The target was a phage head morphogenesis domain-containing protein.

Target sequence: MVLSRKRKRTPPKLSRQPENQYRTSLRAIAQAVGEIVSGSYDGSNDSVTEIMAALDSYSELITPWAQRVAQRFALDVNRHNEKQWRVRSQQISQELRHLVDNAPVGQVMRSIIEEQVKYIKSLPIEAANRVYDIHNQAIEAVVTGGRHEPFAQKIVRTGEVAVSRAKLIARTEMGRAEVALTQARALSIGSTGYIWRTAHDGDVRDSHQHMEGQFVEWGKPPTLDGLTGHAGTLPNCRCYCEVVIPEA

Starting nanobody, numbered sequentially along its chain: EVQLVESGGGVVQPGGSLRLSCAASGFKIRLLSMYWYRQAAGIERELIASIEKNGDTDYVKSVKGRFTISRDNSENTMYLQMNSLRAEDTGLYYCATAPFVPPSEDEIDHWGQGTLVTVSS

Here is the predicted structure of the unmutated complex.
Amino acid sequence: MVLSRKRKRTPPKLSRQPENQYRTSLRAIAQAVGEIVSGSYDGSNDSVTEIMAALDSYSELITPWAQRVAQRFALDVNRHNEKQWRVRSQQISQELRHLVDNAPVGQVMRSIIEEQVKYIKSLPIEAANRVYDIHNQAIEAVVTGGRHEPFAQKIVRTGEVAVSRAKLIARTEMGRAEVALTQARALSIGSTGYIWRTAHDGDVRDSHQHMEGQFVEWGKPPTLDGLTGHAGTLPNCRCYCEVVIPEA
Amino acid sequence: EVQLVESGGGVVQPGGSLRLSCAASGFKIRLLSMYWYRQAAGIERELIASIEKNGDTDYVKSVKGRFTISRDNSENTMYLQMNSLRAEDTGLYYCATAPFVPPSEDEIDHWGQGTLVTVSS
């Protein structure tokens, strides 16, 4: 049985505070990565080897910090998600609120934390790979009569690229964590799916706009433009899940 | 793999001097803040000196003016010069680091094994 509401639907209130705090933490690592690259790079093979080793070591050095940041992020997102569900369930019935209050989210929280630790530690590693790849392109260019300078300038900007990457991770992972917690809570109260809603703010991709109003099962996320995911989990997606609550 | 190894501890008479070393491997000390802690028997570890990545130093009142923290980035080694040693300076001395500053002790993720300093007549 699927509970359908006839009232005017209200989009979930978005909170950017966990995303902003997470982005600040990721930005600190991205800046440190940039300092390692710019402080050691001199165009030589030896400087690139040193940078690669330093970034690998830095990724290992930050592991305990990454665990703490990931835990804080997951806890903050869950607190916000739980608060939204308490308000919504109270509007329906006290019995539904009791079911939501006892929802088992422990495995989802653990998965969120583990995934964020991997993303955090990937920032120094991705920077190392970028430096290596661009340096090899520089060598190939010189061997074939080209110039080294454009590639050296790209390497020095590695910190800026890492900052942009950190911002994308924080935004994308905020959305993914929110939907994962919503799914866990929805499943715990017997929901089988949701109605896909778009933000209606004028910058919605055609494939996502065509999802407006369609029912999506939690077990069957759609594939849009080669990416599979629920509303709100895809990059730059401002869509949301209007959970279908079963009737008591 | 991140390692910190202290050395230079020993037995010295009151008023004497010792120089402790902290050799770091697996990272570059120029990129982080570094710390010296000491632990007397039966007491919790205490922060006694710090050196930030920009070179700024700080000391607890009991050692200020007697101890000097420094580093050699080319040798990836931090030092603690201890002068005018007193009996109350006896204890285990640890070097430590964290990715950011200022940490509480709970935020220090990387410790050396410690080097023993004994000040006795």

Every structure and every effect on binding described here was computed rather than measured.

The first mutant was K28Y+D109Q. The binder's Lys28, in CDR1, had no lasting target contact, while Asp109, in CDR3, lay against target Pro64 and formed a salt bridge with target Arg68. Applied to this binder, the pair was predicted to be detrimental to binding. No reliable bound structure emerged, and the parent sequence stayed. Losing the charge that paired with Arg68 was a plausible cause, though Tyr28 may have contributed.

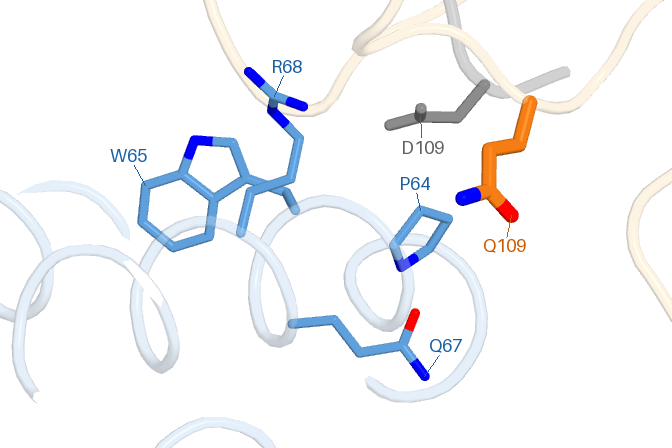
D109Q, with the old side chain in gray, the new one in orange, and target Pro64, Trp65, Gln67 and Arg68 in blue. These views use one predicted model apiece and draw its polar contacts as dashes; only those that persist from model to model count as bonds in the text.

P99N+F100L changed two CDR3 neighbors. Pro99 had rested on target Leu61, Ile62 and Trp65, and Phe100 on target Ala28, Ile29 and Trp65. What the pair did, basically, was reduce predicted binding. The mutant could not be placed with confidence and was dropped. A polar asparagine and a smaller leucine probably made a poorer cover for this hydrophobic patch.

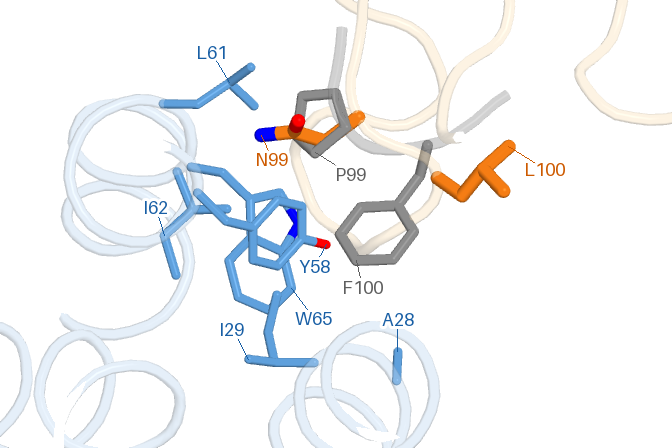
P99N+F100L laid onto the earlier design's pose, with target Ala28, Ile29, Leu61, Ile62 and Trp65.

F100W+D109E enlarged both the binder's ring on that patch and its acid facing target Arg68. The modelled interaction lost strength against the parent sequence, which was retained. Both mutations preserved chemical character, so size may have mattered, but there was no trustworthy pose to inspect.

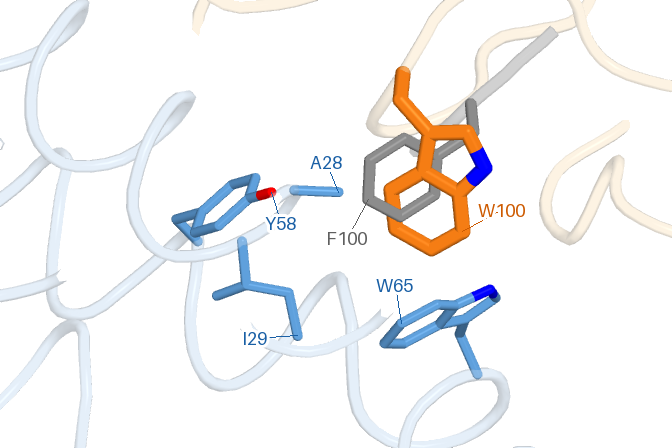
F100W with target Ala28, Ile29, Tyr58 and Trp65.

E105M replaced a CDR3 glutamate that made no consistent contact with the target. The mutation was predicted to be beneficial for binding, and it joined the parent sequence. Methionine found no regular partner either, so the contacts did not explain the gain.

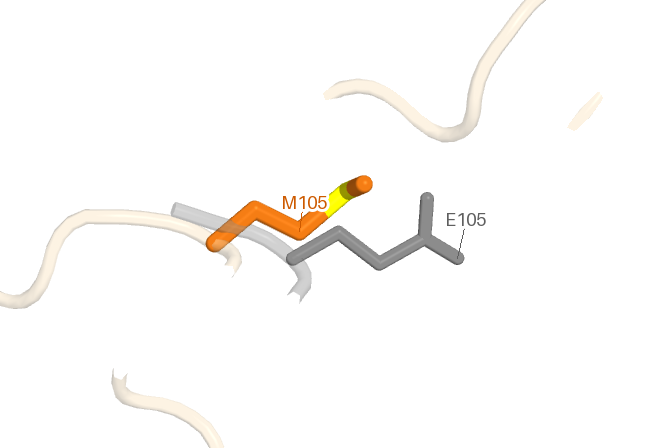
E105M, with no target residue close enough to draw.

P99V+D106E swapped the binder's proline on target Leu61, Ile62 and Trp65, along with Asp106, which had no stable contact. What this did was sharply reduce predicted binding, and it was discarded. With no dependable pose, the loss could not be assigned to either mutation.

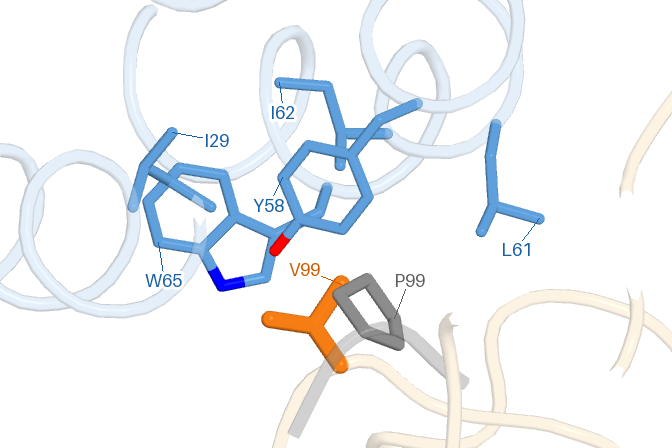
P99V among target Ile29, Tyr58, Leu61, Ile62 and Trp65.

L32V+P99V combined the same proline mutation with a change to CDR1's Leu32, which sat against target Tyr58 and Leu61. The computed interaction gained strength, and this became the parent sequence. Val32 kept target Leu61, and Val99 kept target Ile62. Elsewhere, binder Glu107 gained a backbone hydrogen bond to target Arg68, binder Asp109 bonded to the backbone of target Trp65, and binder His110 met target Pro64. The two valines may together have let CDR3 settle more favorably.

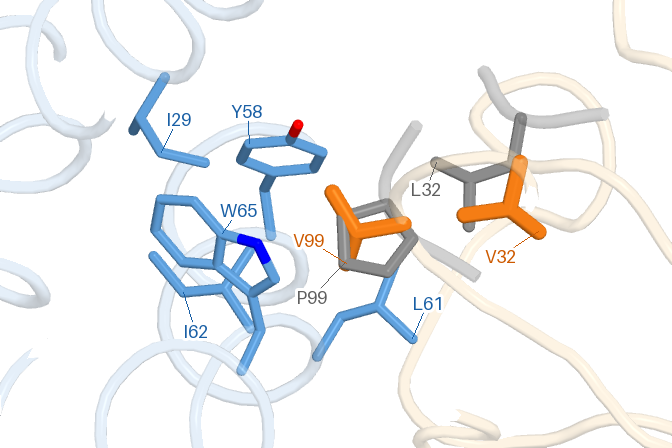
L32V+P99V with target Tyr58, Leu61, Ile62 and Trp65.

S33N altered a CDR1 serine with no persistent target contact. It was predicted to be neutral for binding and was not adopted. Asparagine was equally unengaged, which probably explained the indifference.

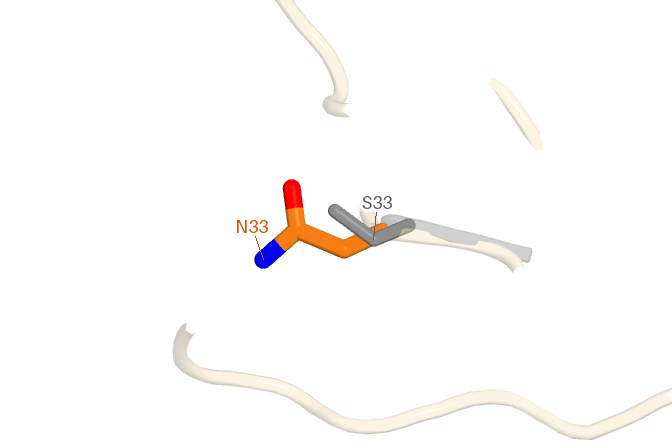
S33N, with no target residue near enough to show.

K28S+L31I changed the binder's Lys28, now grazing target Ser57, and Leu31, which leaned on target Ile36. Basically, the pair lowered predicted binding and was set aside. Ser28 still grazed Ser57, while Ile31 reached target Tyr58 as well as Ile36. These contacts offered no clear reason for the loss.

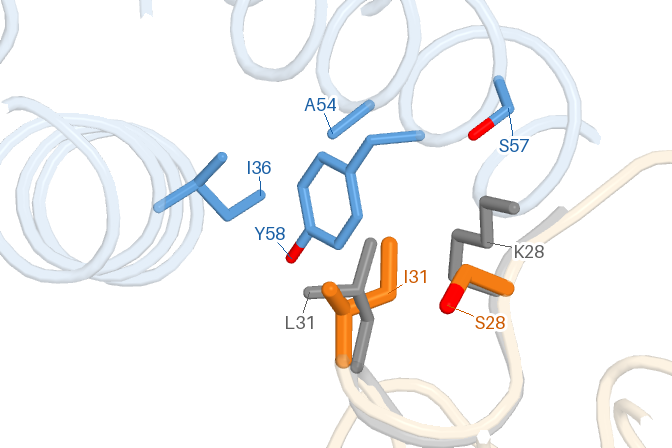
K28S+L31I with target Ile36, Ala54, Ser57 and Tyr58.

F27Y+E107R involved binder Phe27, against target Leu61, and binder Glu107, with its backbone hydrogen bond to target Arg68. The modelled interaction was weaker than that of the parent sequence, which stayed. Tyr27 held on to Leu61, but Arg107 only brushed Arg68. New packing of binder Leu31 on target Ala54, and binder Val99 on target Trp65, did not compensate. The lost bond and a positive charge near Arg68 were plausible costs.

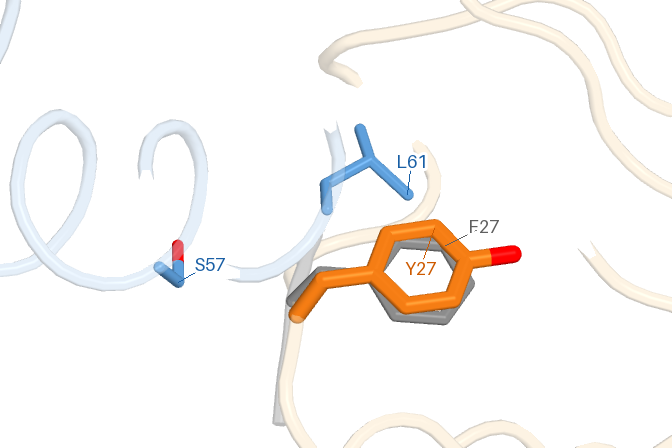
F27Y beside target Ser57 and Leu61.

V32L+V99T replaced the binder valines touching target Leu61 and Ile62, respectively. The pair was predicted to be strongly detrimental to binding and was rejected. No convincing pose was found. Extra bulk at position 32, a hydroxyl against hydrophobic Ile62, or both could have been responsible.

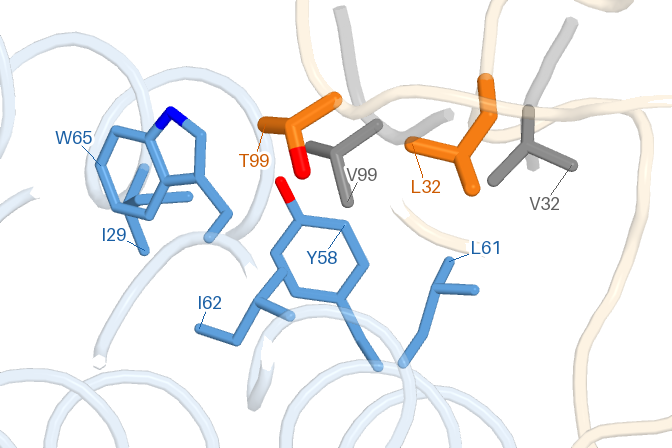
V32L+V99T with target Tyr58, Leu61, Ile62 and Trp65.

L31I+P103R changed the binder leucine on target Ile36 and a CDR3 proline without a regular contact. What it did was boost predicted binding, and both mutations were carried forward. Ile31 again added target Tyr58, and binder Val99 gained target Trp65. Arg103 sat near target Arg72, a like-charge pairing unlikely to help directly. Since L31I had also appeared in a losing mutant, its partner seemed to matter, and removing the proline may have relaxed the loop.

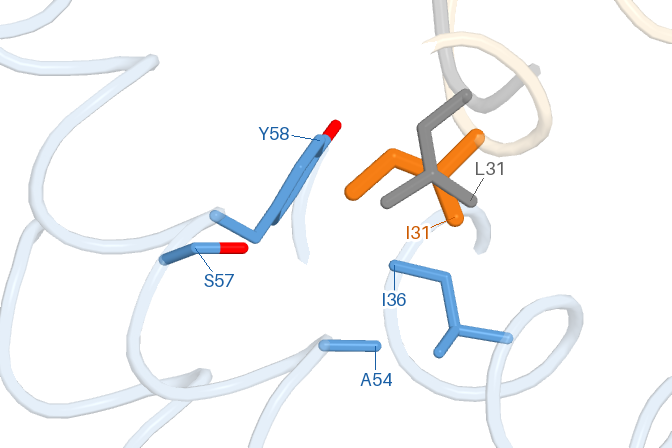
L31I with target Ile36, Ala54, Ser57 and Tyr58.

I31Y+H110A replaced the isoleucine on target Ile36 and Tyr58, plus binder His110, which touched target Leu61 and Pro64 and hydrogen-bonded to Leu61's backbone. The computed interaction lost a great deal of strength against the parent sequence. The mutant lacked a credible pose and was dropped. Alanine could supply neither histidine's side-chain hydrogen bond nor its broad surface, a likely liability.

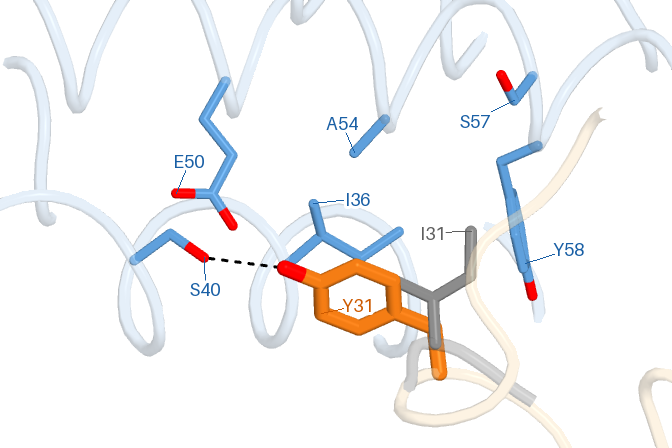
I31Y with target Ile36, Ser40, Glu50, Ala54 and Tyr58.

I31Y+S33N paired the same isoleucine replacement with a change to the binder's unengaged Ser33. Applied to this binder, it was predicted to be beneficial, and it became the parent sequence. Tyr31 lay against target Ile36 and Ala54 and hydrogen-bonded to target Ser40, although binder Val99 lost target Trp65. Asn33 still had no firm contact and had been neutral alone, so tyrosine's ring and hydroxyl probably supplied the gain. That also cast suspicion on H110A in the previous mutant.

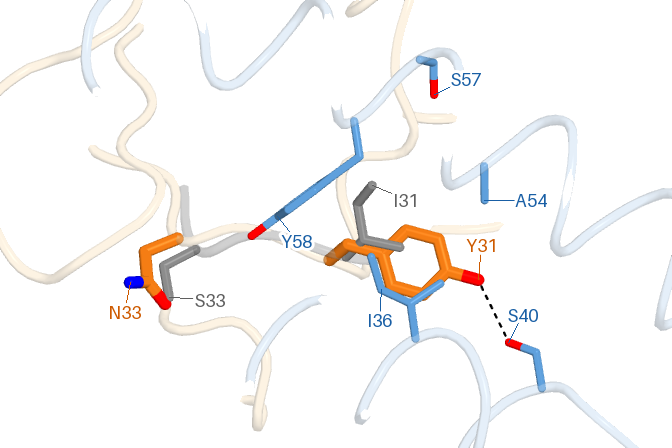
I31Y+S33N with target Ile36, Ser40, Ala54, Ser57 and Tyr58.

V32L, on its own, lengthened the binder side chain resting on target Leu61. What it did, basically, was cut predicted binding sharply, so valine stayed. Leu32 still touched Leu61, and binder Phe27 even gained target Ser57 and Tyr58, leaving no obvious missing contact. Leucine had been accommodated alongside binder Pro99 but fared badly with valine or threonine there, suggesting that the two positions had to fit together.

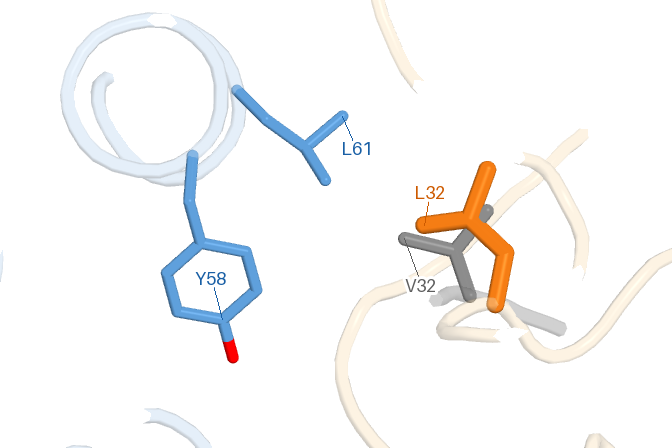
V32L beside target Tyr58 and Leu61.

V99A+D106A trimmed binder Val99, on target Ile62, and binder Asp106, which by now skimmed target Arg68. The modelled interaction lost strength, and the parent sequence was kept. Ala106 still skimmed Arg68, while Ala99 made only glancing contact with target Tyr58, Leu61 and Ile62. Alanine was probably too small for that hydrophobic space, though the lost acid may also have counted.

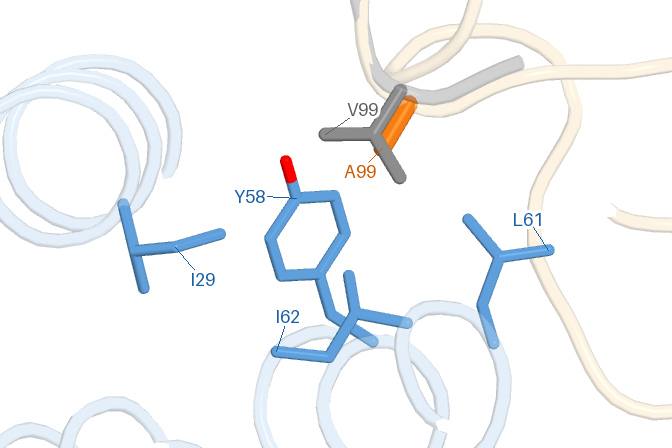
V99A among target Ile29, Tyr58, Leu61 and Ile62.

F100V+D106K removed the binder's ring from target Ala28, Ile29 and Trp65 and reversed a charge at the edge of target Arg68. The pair was predicted to be highly detrimental to binding and was not kept. Val100 scarcely reached Trp65, and Lys106 only grazed Arg68. Binder Val99 and Asp109 picked up packing on Trp65, but apparently could not offset the missing ring, the added positive charge, or both.

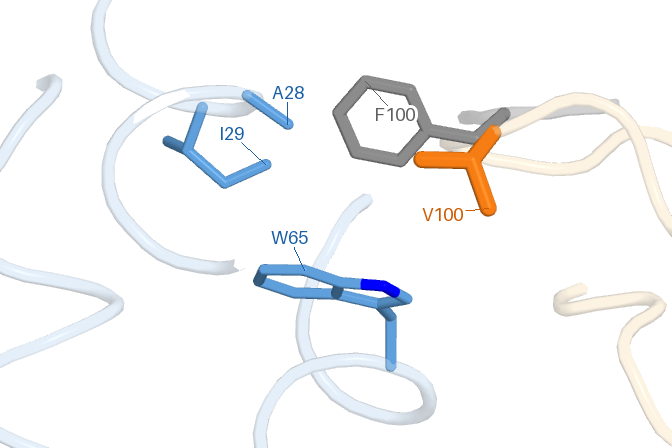
F100V with target Ala28, Ile29 and Trp65.

D106Q+E107Y removed two binder acids, Asp106 lightly touching target Arg68 and Glu107 making a backbone hydrogen bond to it. The computed interaction was far weaker than that of the parent sequence, which stood. Tyr107 lay against Arg68, Gln106 had no lasting contact, and the binder shifted. Its Val2 met target Glu60, and its Lys28 made a backbone hydrogen bond to target Ser57. Binder Tyr31 traded target Ile36 and Ser40 for a hydrogen bond to target Glu50, and binder Val32 left target Leu61. The acids may have helped hold the earlier alignment.

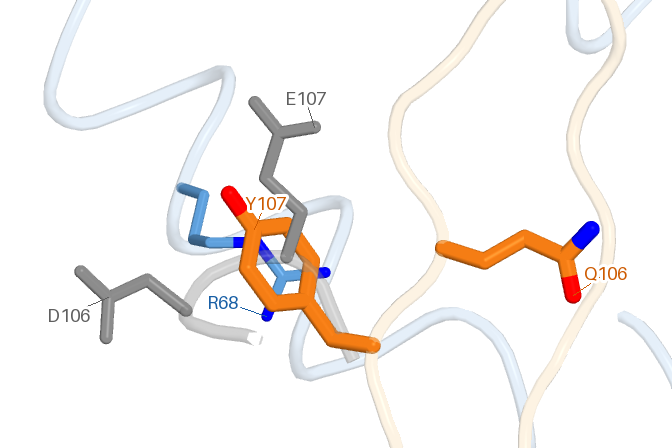
D106Q+E107Y beside target Arg68.

The best design overall carried L31Y+L32V+S33N+P99V+P103R+E105M and was predicted to bind far better than the starting nanobody, with a confidently modelled interface.

Final sequence: EVQLVESGGGVVQPGGSLRLSCAASGFKIRYVNMYWYRQAAGIERELIASIEKNGDTDYVKSVKGRFTISRDNSENTMYLQMNSLRAEDTGLYYCATAVFVPRSMDEIDHWGQGTLVTVSS

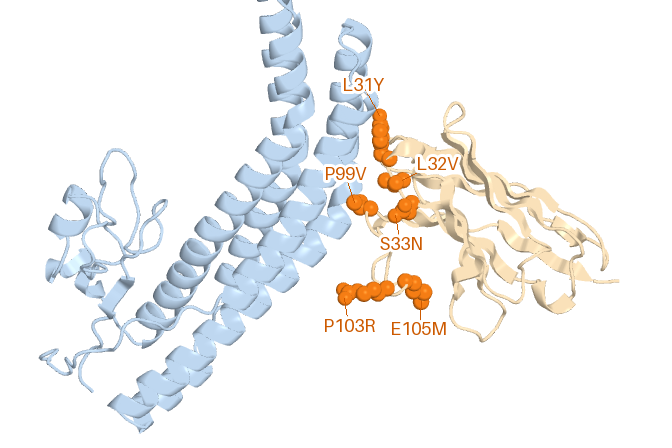
The final complex, with the target in pale blue, the binder in pale orange, and side chains that differ from the start as orange spheres.

The predictions favored a binder that covered this helical target's hydrophobic surface with carefully sized side chains. Binder Val2, Phe27 and a compact Val32 gathered on target Leu61, binder Val99 covered target Ile62, and binder Phe100 spanned target Ala28, Ile29 and Trp65. At binder position 31, the preferred residue was tyrosine, combining packing with a hydrogen bond to target Ser40.

Polar contacts completed the favored interface. Binder Lys53, never varied, paired with target Glu35, binder His110 bonded to the backbone of target Leu61, and binder Glu107 and Asp109 engaged target Arg68.

The clearest thing to avoid in the binder was leucine at 32 alongside Val99. The other warnings came from double mutants and were less certain: polar or tiny residues at 99, resizing Phe100, removing His110, and neutralizing or reversing the acids facing target Arg68.